The target was a bacterial HEPN domain-containing protein, with this sequence: MRTPEQVKWDFVQQWRDKARKDLAAGAVLLKEEFEDYDNVGFHAQQAAEKFIKAFLVRHQIEFPKSHDIALLRQLVARVDSRLAEKLAIADALTPYGVEFRYPGDLPAVSQGDGEKALRLAQQTRDLIMESLKSYLDAGRPGGGEPGKK

The starting design was a 65-residue minibinder: MTLKEVIEGDEKQLREYIFFLKVAINARDDWDKEEVEKEIKELNLLIEQAESLLKSLKAFYKKNQ

A model of the two together, with the target as the first chain:
Amino acid sequence: MRTPEQVKWDFVQQWRDKARKDLAAGAVLLKEEFEDYDNVGFHAQQAAEKFIKAFLVRHQIEFPKSHDIALLRQLVARVDSRLAEKLAIADALTPYGVEFRYPGDLPAVSQGDGEKALRLAQQTRDLIMESLKSYLDAGRPGGGEPGKK
Amino acid sequence: MTLKEVIEGDEKQLREYIFFLKVAINARDDWDKEEVEKEIKELNLLIEQAESLLKSLKAFYKKNQ
């Protein structure tokens, strides 16, 4: 049976890994001759959301199952208002998630829009991973050999 | 990562959204009503978006076989 600290460590890793897969998926779609960059935007939005969730889990902040980046960023502010301010860049990804996917109502996402979306998700990754660095570098609590590299 | 693996990952994510929607609907009378209704609305939007993106991506994949 895992301890609560081990469960938390494992979930932080799972959210981070899922977010990394979304970034990789976005990069693949950019290189394909797909020319519908809505999918790149979607993956960028998903990556940013999941990186932020990794932070919230690390700090034991409950979040609703809805995936609103602005809400998640407000929750970050309860722990680290300066990080939440820097994460405001992720708000620009909101259109790729929920509101801008109605058929026929919005212009197609350009290649440049997709590239920018992926860059913003990468910047979100970098901010979150820097914040998590000491926690992750300490290793899995109690479940292995603490202090080993 | 291959384009097929991207499609498979997106399909898995869609199945997870659908599962969470079913859980939220089943909890409708047992949980905070305002929060549950907001979650249901957002999950329906996420599902609709994911289905639209998958349809487009699958059509592209099949055309380029």
């Amino acid at each position: 049976m895992r301890t609560p600290e081990q469960v938390k460590w494992d979930f932080v890793q799972q959210w981070r890994d899922k977010a990394r897969k979304d970034l990789a998926a976005g990069a693949v779609l950019l290189k394909e001759e797909f020319e519908d960059y809505d999918n790149v935007g979607f993956h960028a939005q998903q990556a940013a959301e999941k990186f932020i969730k990794a932070f919230l889990v690390r700090h034991q902040i409950e979040f609703p199952k809805s995936h609103d980046i602005a809400l998640l960023r407000q929750l970050v502010a309860r722990v680290d208002s300066r990080l939440a301010e820097k994460l405001a860049i992720a708000d620009a990804l909101t259109p790729y998630g929920v509101e801008f996917r109605y058929p026929g109502d919005l212009p197609a996402v350009s290649q440049g829009d997709g590239e920018k979306a992926l860059r913003l998700a990468q910047q979100t990754r970098d901010l979150i991973m820097e914040s998590l660095k000491s926690y992750l570098d300490a290793g899995r609590p109690g479940g292995g050999e603490p202090g080993k590299k | 990562m291959t384009l097929k693996e991207v499609i498979e990952g997106d399909e898995k994510q869609l199945r997870e959204y659908i599962f969470f929607l079913k859980v939220a609907i089943n909890a409708r009378d047992d949980w905070d009503k305002e929060e549950v209704e907001k979650e249901i609305k957002e999950l329906n939007l996420l599902i609709e978006q994911a289905e639209s993106l998958l349809k487009s991506l699958k059509a592209f994949y099949k055309k380029n076989q």

The site lay across several target helices and their adjoining loops. The binder's M1 and V6 rested on a hydrophobic patch around target A25 and V28, while D10, Q13 and Y17 in its first helix hydrogen-bonded to target H43, K50 and Q46, respectively. Its second helix ran from target K65, H67 and V98, past F42, to F34.

All structures here were computed, as was every judgment that a mutation strengthened, weakened or preserved binding. Each trial was built on the best design so far, called the reference.

## Trial 1

With D10S+Q13N+E39A in the sequence, predicted affinity was lower. In the reference, D10 and Q13 hydrogen-bonded to target H43 and K50, and E39 lay against target K65. Shortening all three may have put those partners out of reach, but the variant could not be placed reliably enough to tell.

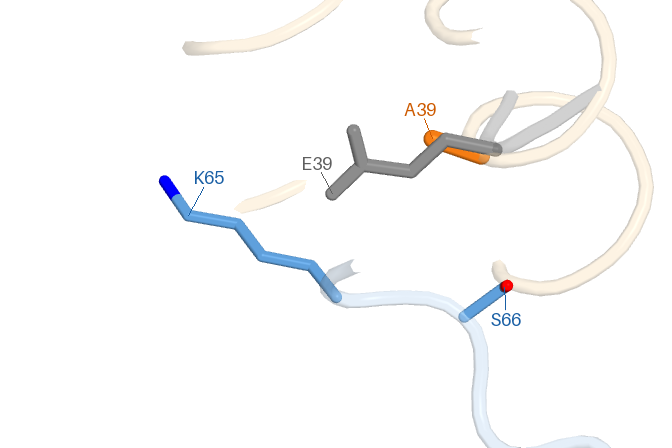
E39A near target K65 and S66, overlaid on the earlier pose, with the old side chain gray, the new one orange and target residues blue. Dashes in these pictures mark polar contacts in a single prediction; some don't hold up in repeat predictions, and the text doesn't count them.

## Trial 2

The computed effect of D10S+E48P+S56E was unfavorable, and the binding pose was uncertain. Serine 56 had hydrogen-bonded to target D36, where a glutamate would bring like charges together. E48 had no lasting contact, but proline there could disrupt the second helix. Either could have contributed, as could shortening D10.

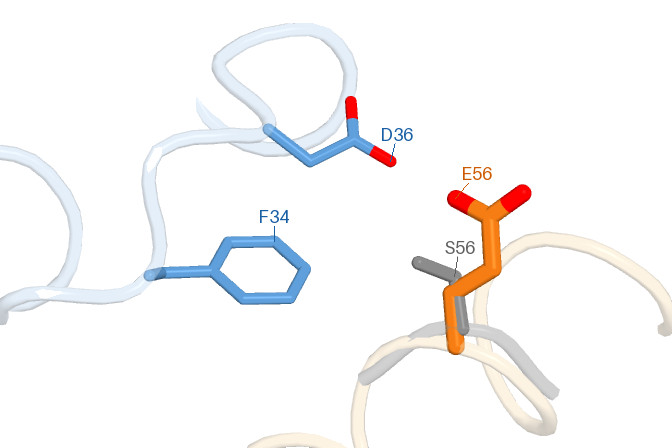
S56E overlaid on the earlier pose, with target F34 and D36.

## Trial 3

The Q49R form was predicted to outperform the reference. Glutamine, in the second helix, had simply rested on target F42. Arginine kept that packing, formed a salt bridge with target D38 and hydrogen-bonded to the backbones of D38 and Y96. Its long, positive side chain apparently suited these oxygen atoms well enough to offset lying against target R101. This became the reference.

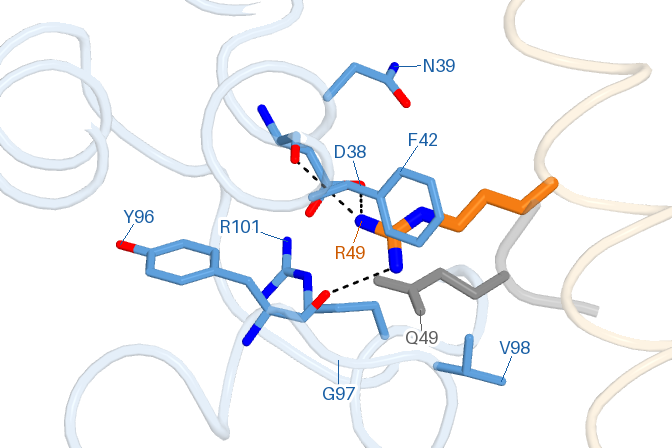
Q49R among target D38, F42, Y96 and R101.

## Trial 4

Following E16R+E39W+R49D, predicted affinity fell sharply, and no dependable pose emerged. The binder's E16, E39 and R49 had formed salt bridges with target K18, K65 and D38, respectively. The mutations reversed the charge at 16 and 49 and removed it at 39, which probably spoiled the electrostatic match.

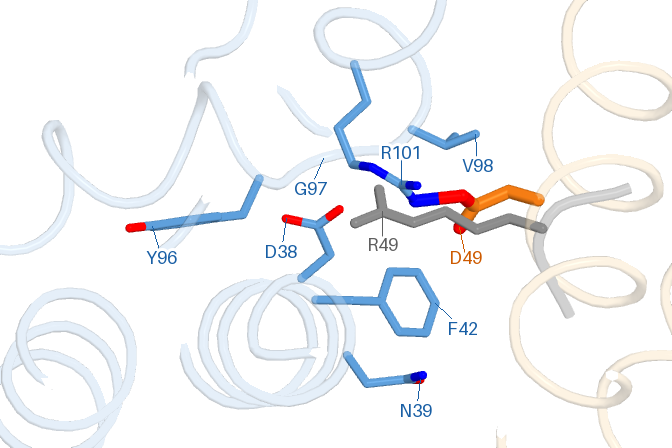
R49D with target D38, F42, Y96 and R101.

## Trial 5

The computed verdict on F20D+L53F was stabilizing for binding. Position 20 held no persistent target contact with either residue. In the second helix, L53 had packed against target N39, whereas the broader phenylalanine also covered D36 and F42. That packing is a plausible source of the gain, although an indirect effect of F20D cannot be excluded. Both were carried forward.

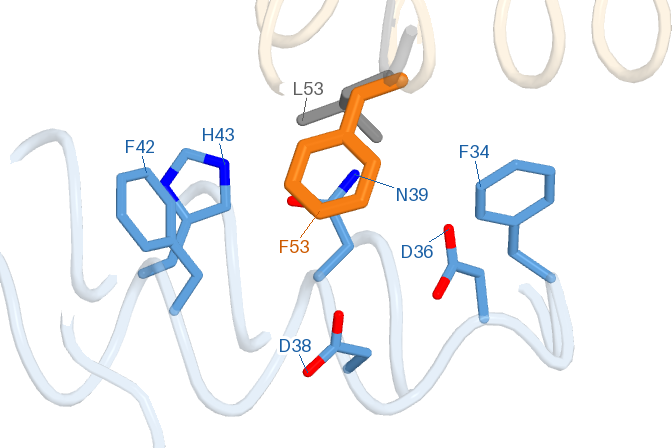
L53F beside target D36, N39 and F42.

## Trial 6

Once L3Q+Y17R+L46M was introduced, expected affinity was much lower, with no well-defined pose. L3 had packed on target V28, Y17 had grazed F42 and Q46, and L46 had sat among F42, H67 and V98. Polar or charged replacements at 3 and 17 may have suited the nonpolar surfaces poorly, but their individual effects were not resolved.

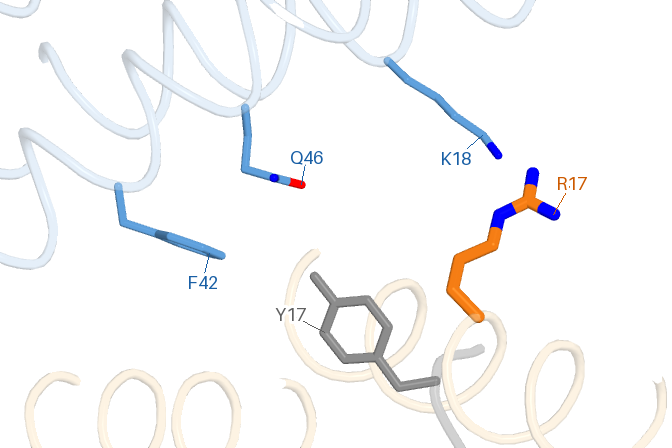
Y17R overlaid on the earlier pose, with target K18, F42 and Q46.

## Trial 7

K41R had essentially no computed effect on binding. Neither lysine nor arginine at this second-helix position engaged the target consistently, and the charge was conserved. The hydrogen bond from binder Q13 to target K50 disappeared without evident cost. The reference was unchanged.

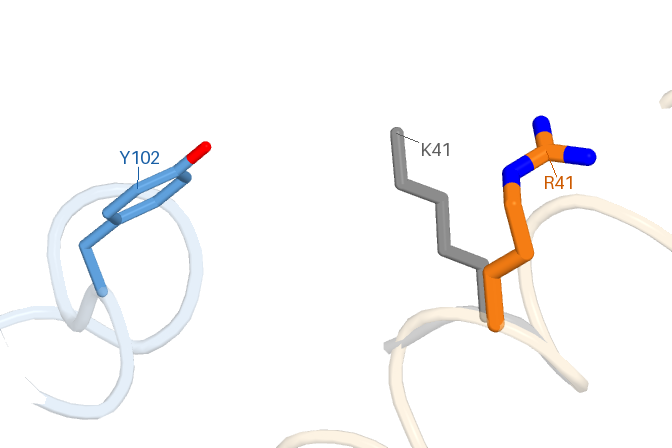
K41R near target Y102.

## Trial 8

The E34P+L43N form was predicted to perform far worse than the reference, and its placement was uncertain. Neither original residue had a stable target contact, so the likelier explanation lies in the binder's fold. Proline cannot donate a helical backbone hydrogen bond, and asparagine replaced a leucine that may have held the helices together.

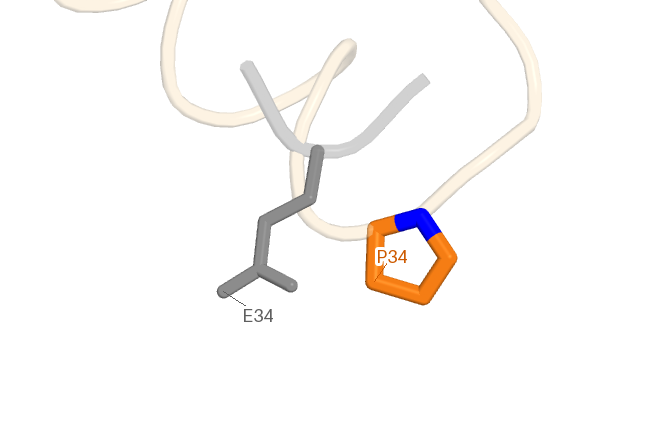
E34P overlaid on the earlier pose, with no target residue close enough to draw.

## Trial 9

After E16L+R49V+L57R, modelled affinity decreased steeply, leaving no trustworthy pose. E16 had only brushed target K18. Valine at 49, however, could not reproduce arginine's hydrogen bond to the backbone of target Y96, and L57R put a charge where leucine had packed on target L29 and F34. Both are plausible liabilities.

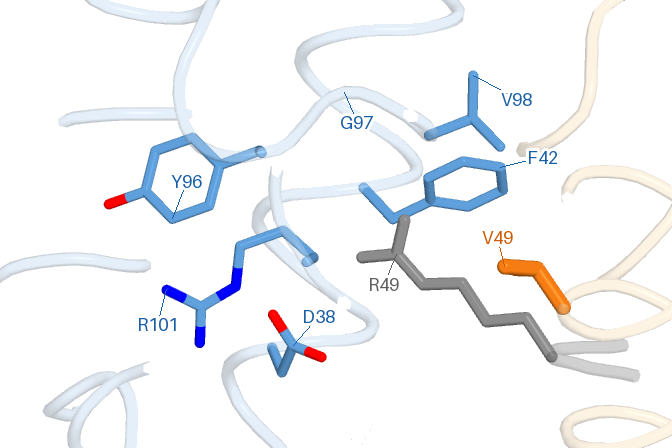
R49V overlaid on the earlier pose, with target D38, F42, Y96 and R101.

## Trial 10

E35K was predicted to be neutral for binding and was not kept. Neither side chain at this second-helix position made lasting contact with the target, which probably explains why a charge reversal was tolerated.

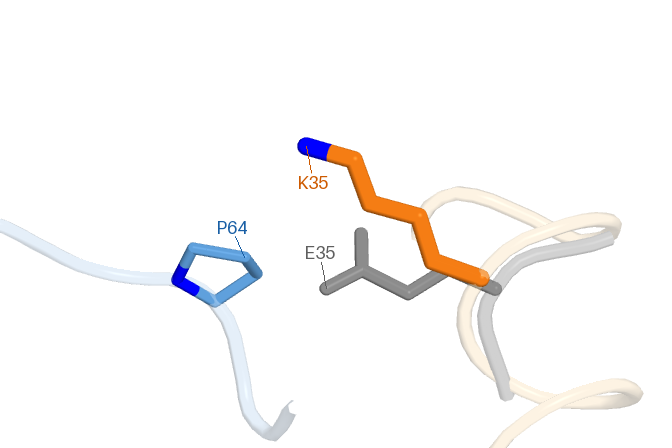
E35K near target P64.

## Trial 11

With L3P in place, predicted affinity was lower. Proline retained leucine's packing on target V28 and added E32. Farther away, binder L45 gained contact with target V98, while R49 lost its hydrogen bond to the Y96 backbone. The binder may have shifted, but the local contacts do not explain the decline.

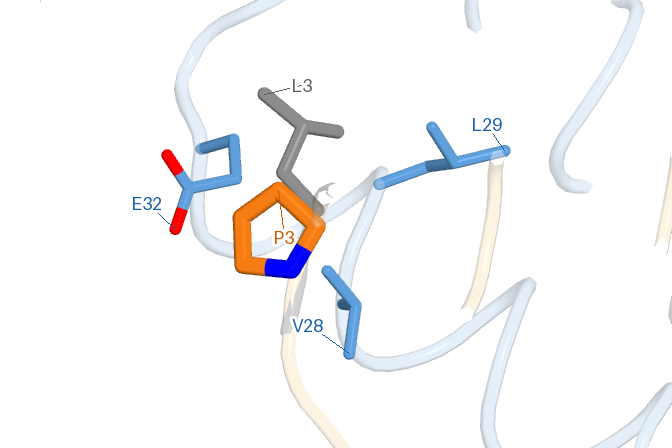
L3P beside target V28, L29 and E32.

## Trial 12

The computed effect of Y17W+K62A+N64K was favorable. Tyrosine 17 had only skimmed target F42 and Q46, while the larger tryptophan packed against both. Near the binder's C-terminus, K64 formed a salt bridge with target E32 where asparagine had made no steady contact. Position 62 stayed uninvolved.

Elsewhere, binder E16 paired with target K18, E42 met H67, and L45 packed on V98. Better filling and charge pairing could both have helped, and all three mutations entered the reference.

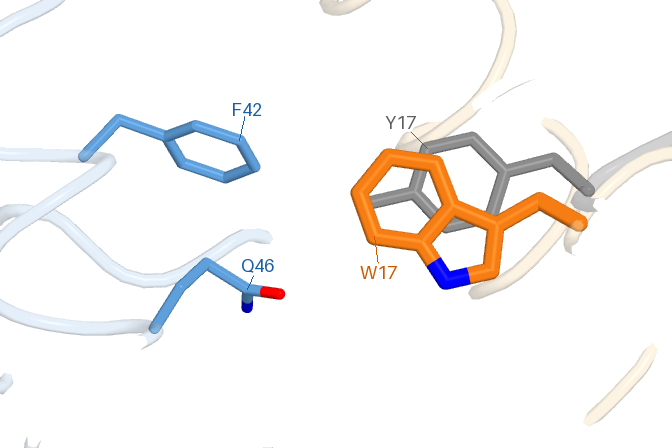
Y17W against target F42 and Q46.

## Trial 13

The D10S+K41R+E42D form was predicted to be on a par with the reference and was set aside. Serine 10 lost the hydrogen bond to target H43, and position 41 lost a glancing contact with Y102. Like the glutamate before it, D42 touched target H67 and remained near the like-charged E99.

Binder F53 and R49 gained contacts while V6, W17 and L46 lost some, perhaps balancing out. The bond to H43 thus seemed dispensable, at least in this background.

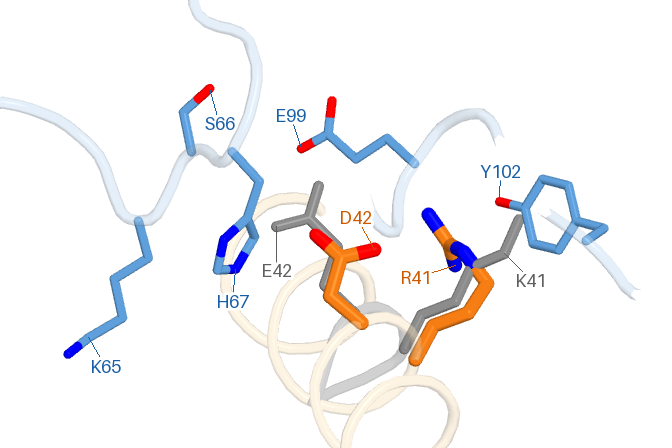
E42D and K41R with target K65, H67, E99 and Y102.

## Trial 14

Following L3I+E42D+F53W, predicted affinity decreased. Isoleucine 3 kept contact with target E32 but lost V28. D42 stayed on target H67 and near E99, and now touched V98. Tryptophan 53 retained target N39 and F42 but lost D38, and binder W17 left target Q46. Since E42D had been tolerated in the previous combination, a poorer fit at 3 or 53 seems the likelier cause.

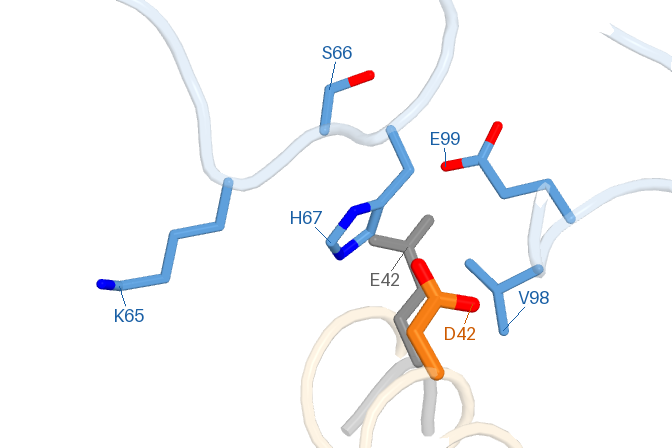
E42D with target H67, V98 and E99.

## Trial 15

The computed verdict on L46M+F53L was neutral, so the reference stood. Methionine 46 kept target H67 and V98 but lost F42. Leucine 53 gave up D38, still packed on N39 and F42, and hydrogen-bonded to N39 through its backbone.

Binder S56 also bonded to target D36, and E42 moved off H67 and the like-charged E99. These changes may have compensated for the lost packing, so phenylalanine was evidently not the only workable residue at 53.

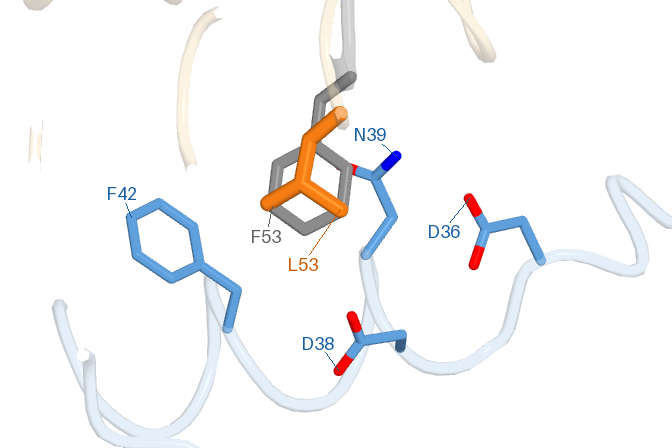
F53L beside target D36, D38, N39 and F42.

## Trial 16

Once L45I was in the sequence, predicted affinity was higher. Both side chains packed on target V98 from the second helix, so the direct contacts do not account for the gain. However, binder E42 moved away from target E99 and onto V98, and R49 stopped packing against R101. Isoleucine's different branching may have adjusted the fit and eased like-charge encounters. It was carried forward.

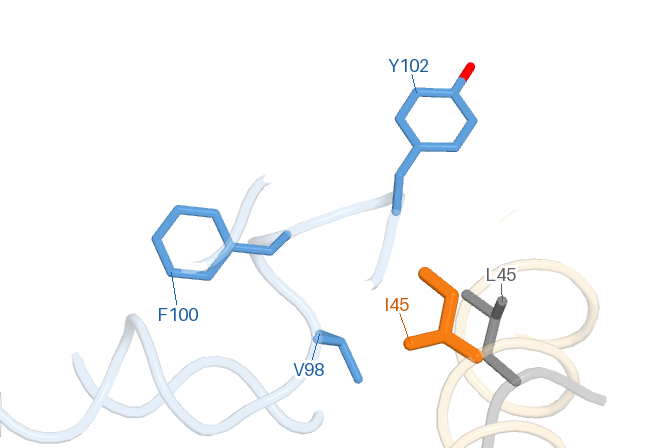
L45I beside target V98, F100 and Y102.

## Trial 17

The predicted effect of K41R+A59P was strongly unfavorable, with no convincing pose. K41 had only grazed target R101, and A59 had no regular contact. K41R had been neutral alone in an earlier background, so suspicion falls on the proline, which could distort the helix carrying L57, F60 and K64.

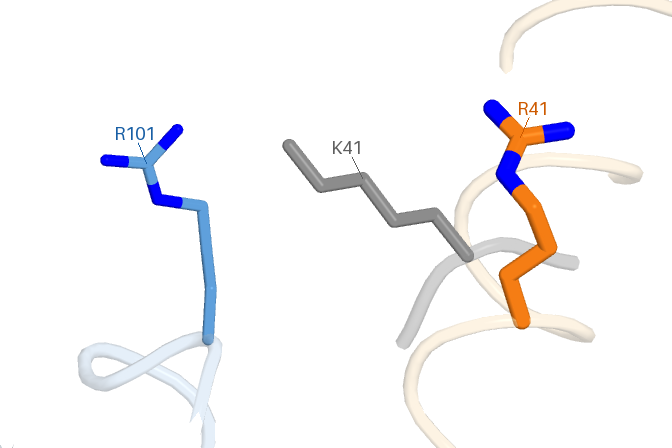
K41R overlaid on the earlier pose, near target R101.

## The resulting design

The best design came from trial 16 and carried Y17W+F20D+L45I+Q49R+L53F+K62A+N64K. It was predicted to bind far better than the starting design, with a confidently modelled interface.

Its sequence was: MTLKEVIEGDEKQLREWIFDLKVAINARDDWDKEEVEKEIKELNILIERAESFLKSLKAFYAKKQ

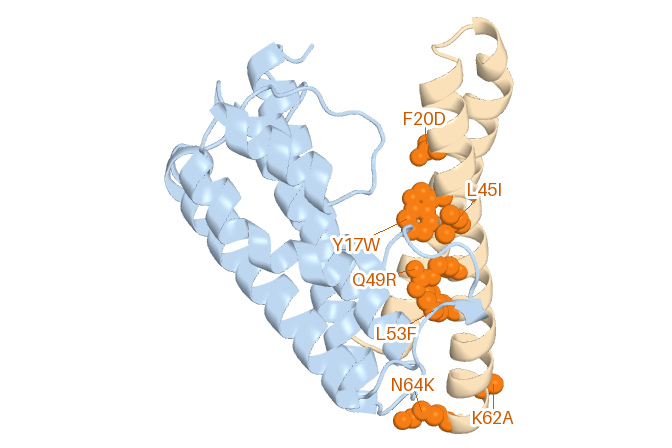
The final complex, with the target pale blue, the binder pale orange and side chains that differ from the start as orange spheres.

## What the target wants

The predictions favored hydrophobic packing around target F42, supplied by binder W17, L46 and F53, although methionine at 46 with leucine at 53 did about as well. Beside these, they favored arginine at 49, reaching target D38 and the Y96 and G97 backbone, and isoleucine at 45 against V98. These last two were the gains isolated by single mutations.

Nonpolar side chains also covered the flanks, with binder M1 and V6 around target A25 and V28, and L57 and F60 on F34. Complementary charges completed the modelled interface, pairing binder E16 with target K18 and K64 with E32. Binder positions 35 and 41 tolerated the changes tried, and the hydrogen bonds from D10 and Q13 each appeared negotiable.

The predictions argued against proline at position 3 or within the second helix. Combinations that replaced R49, reversed paired charges or put a charge on the hydrophobic face also fared badly, though those mutations were never tested alone.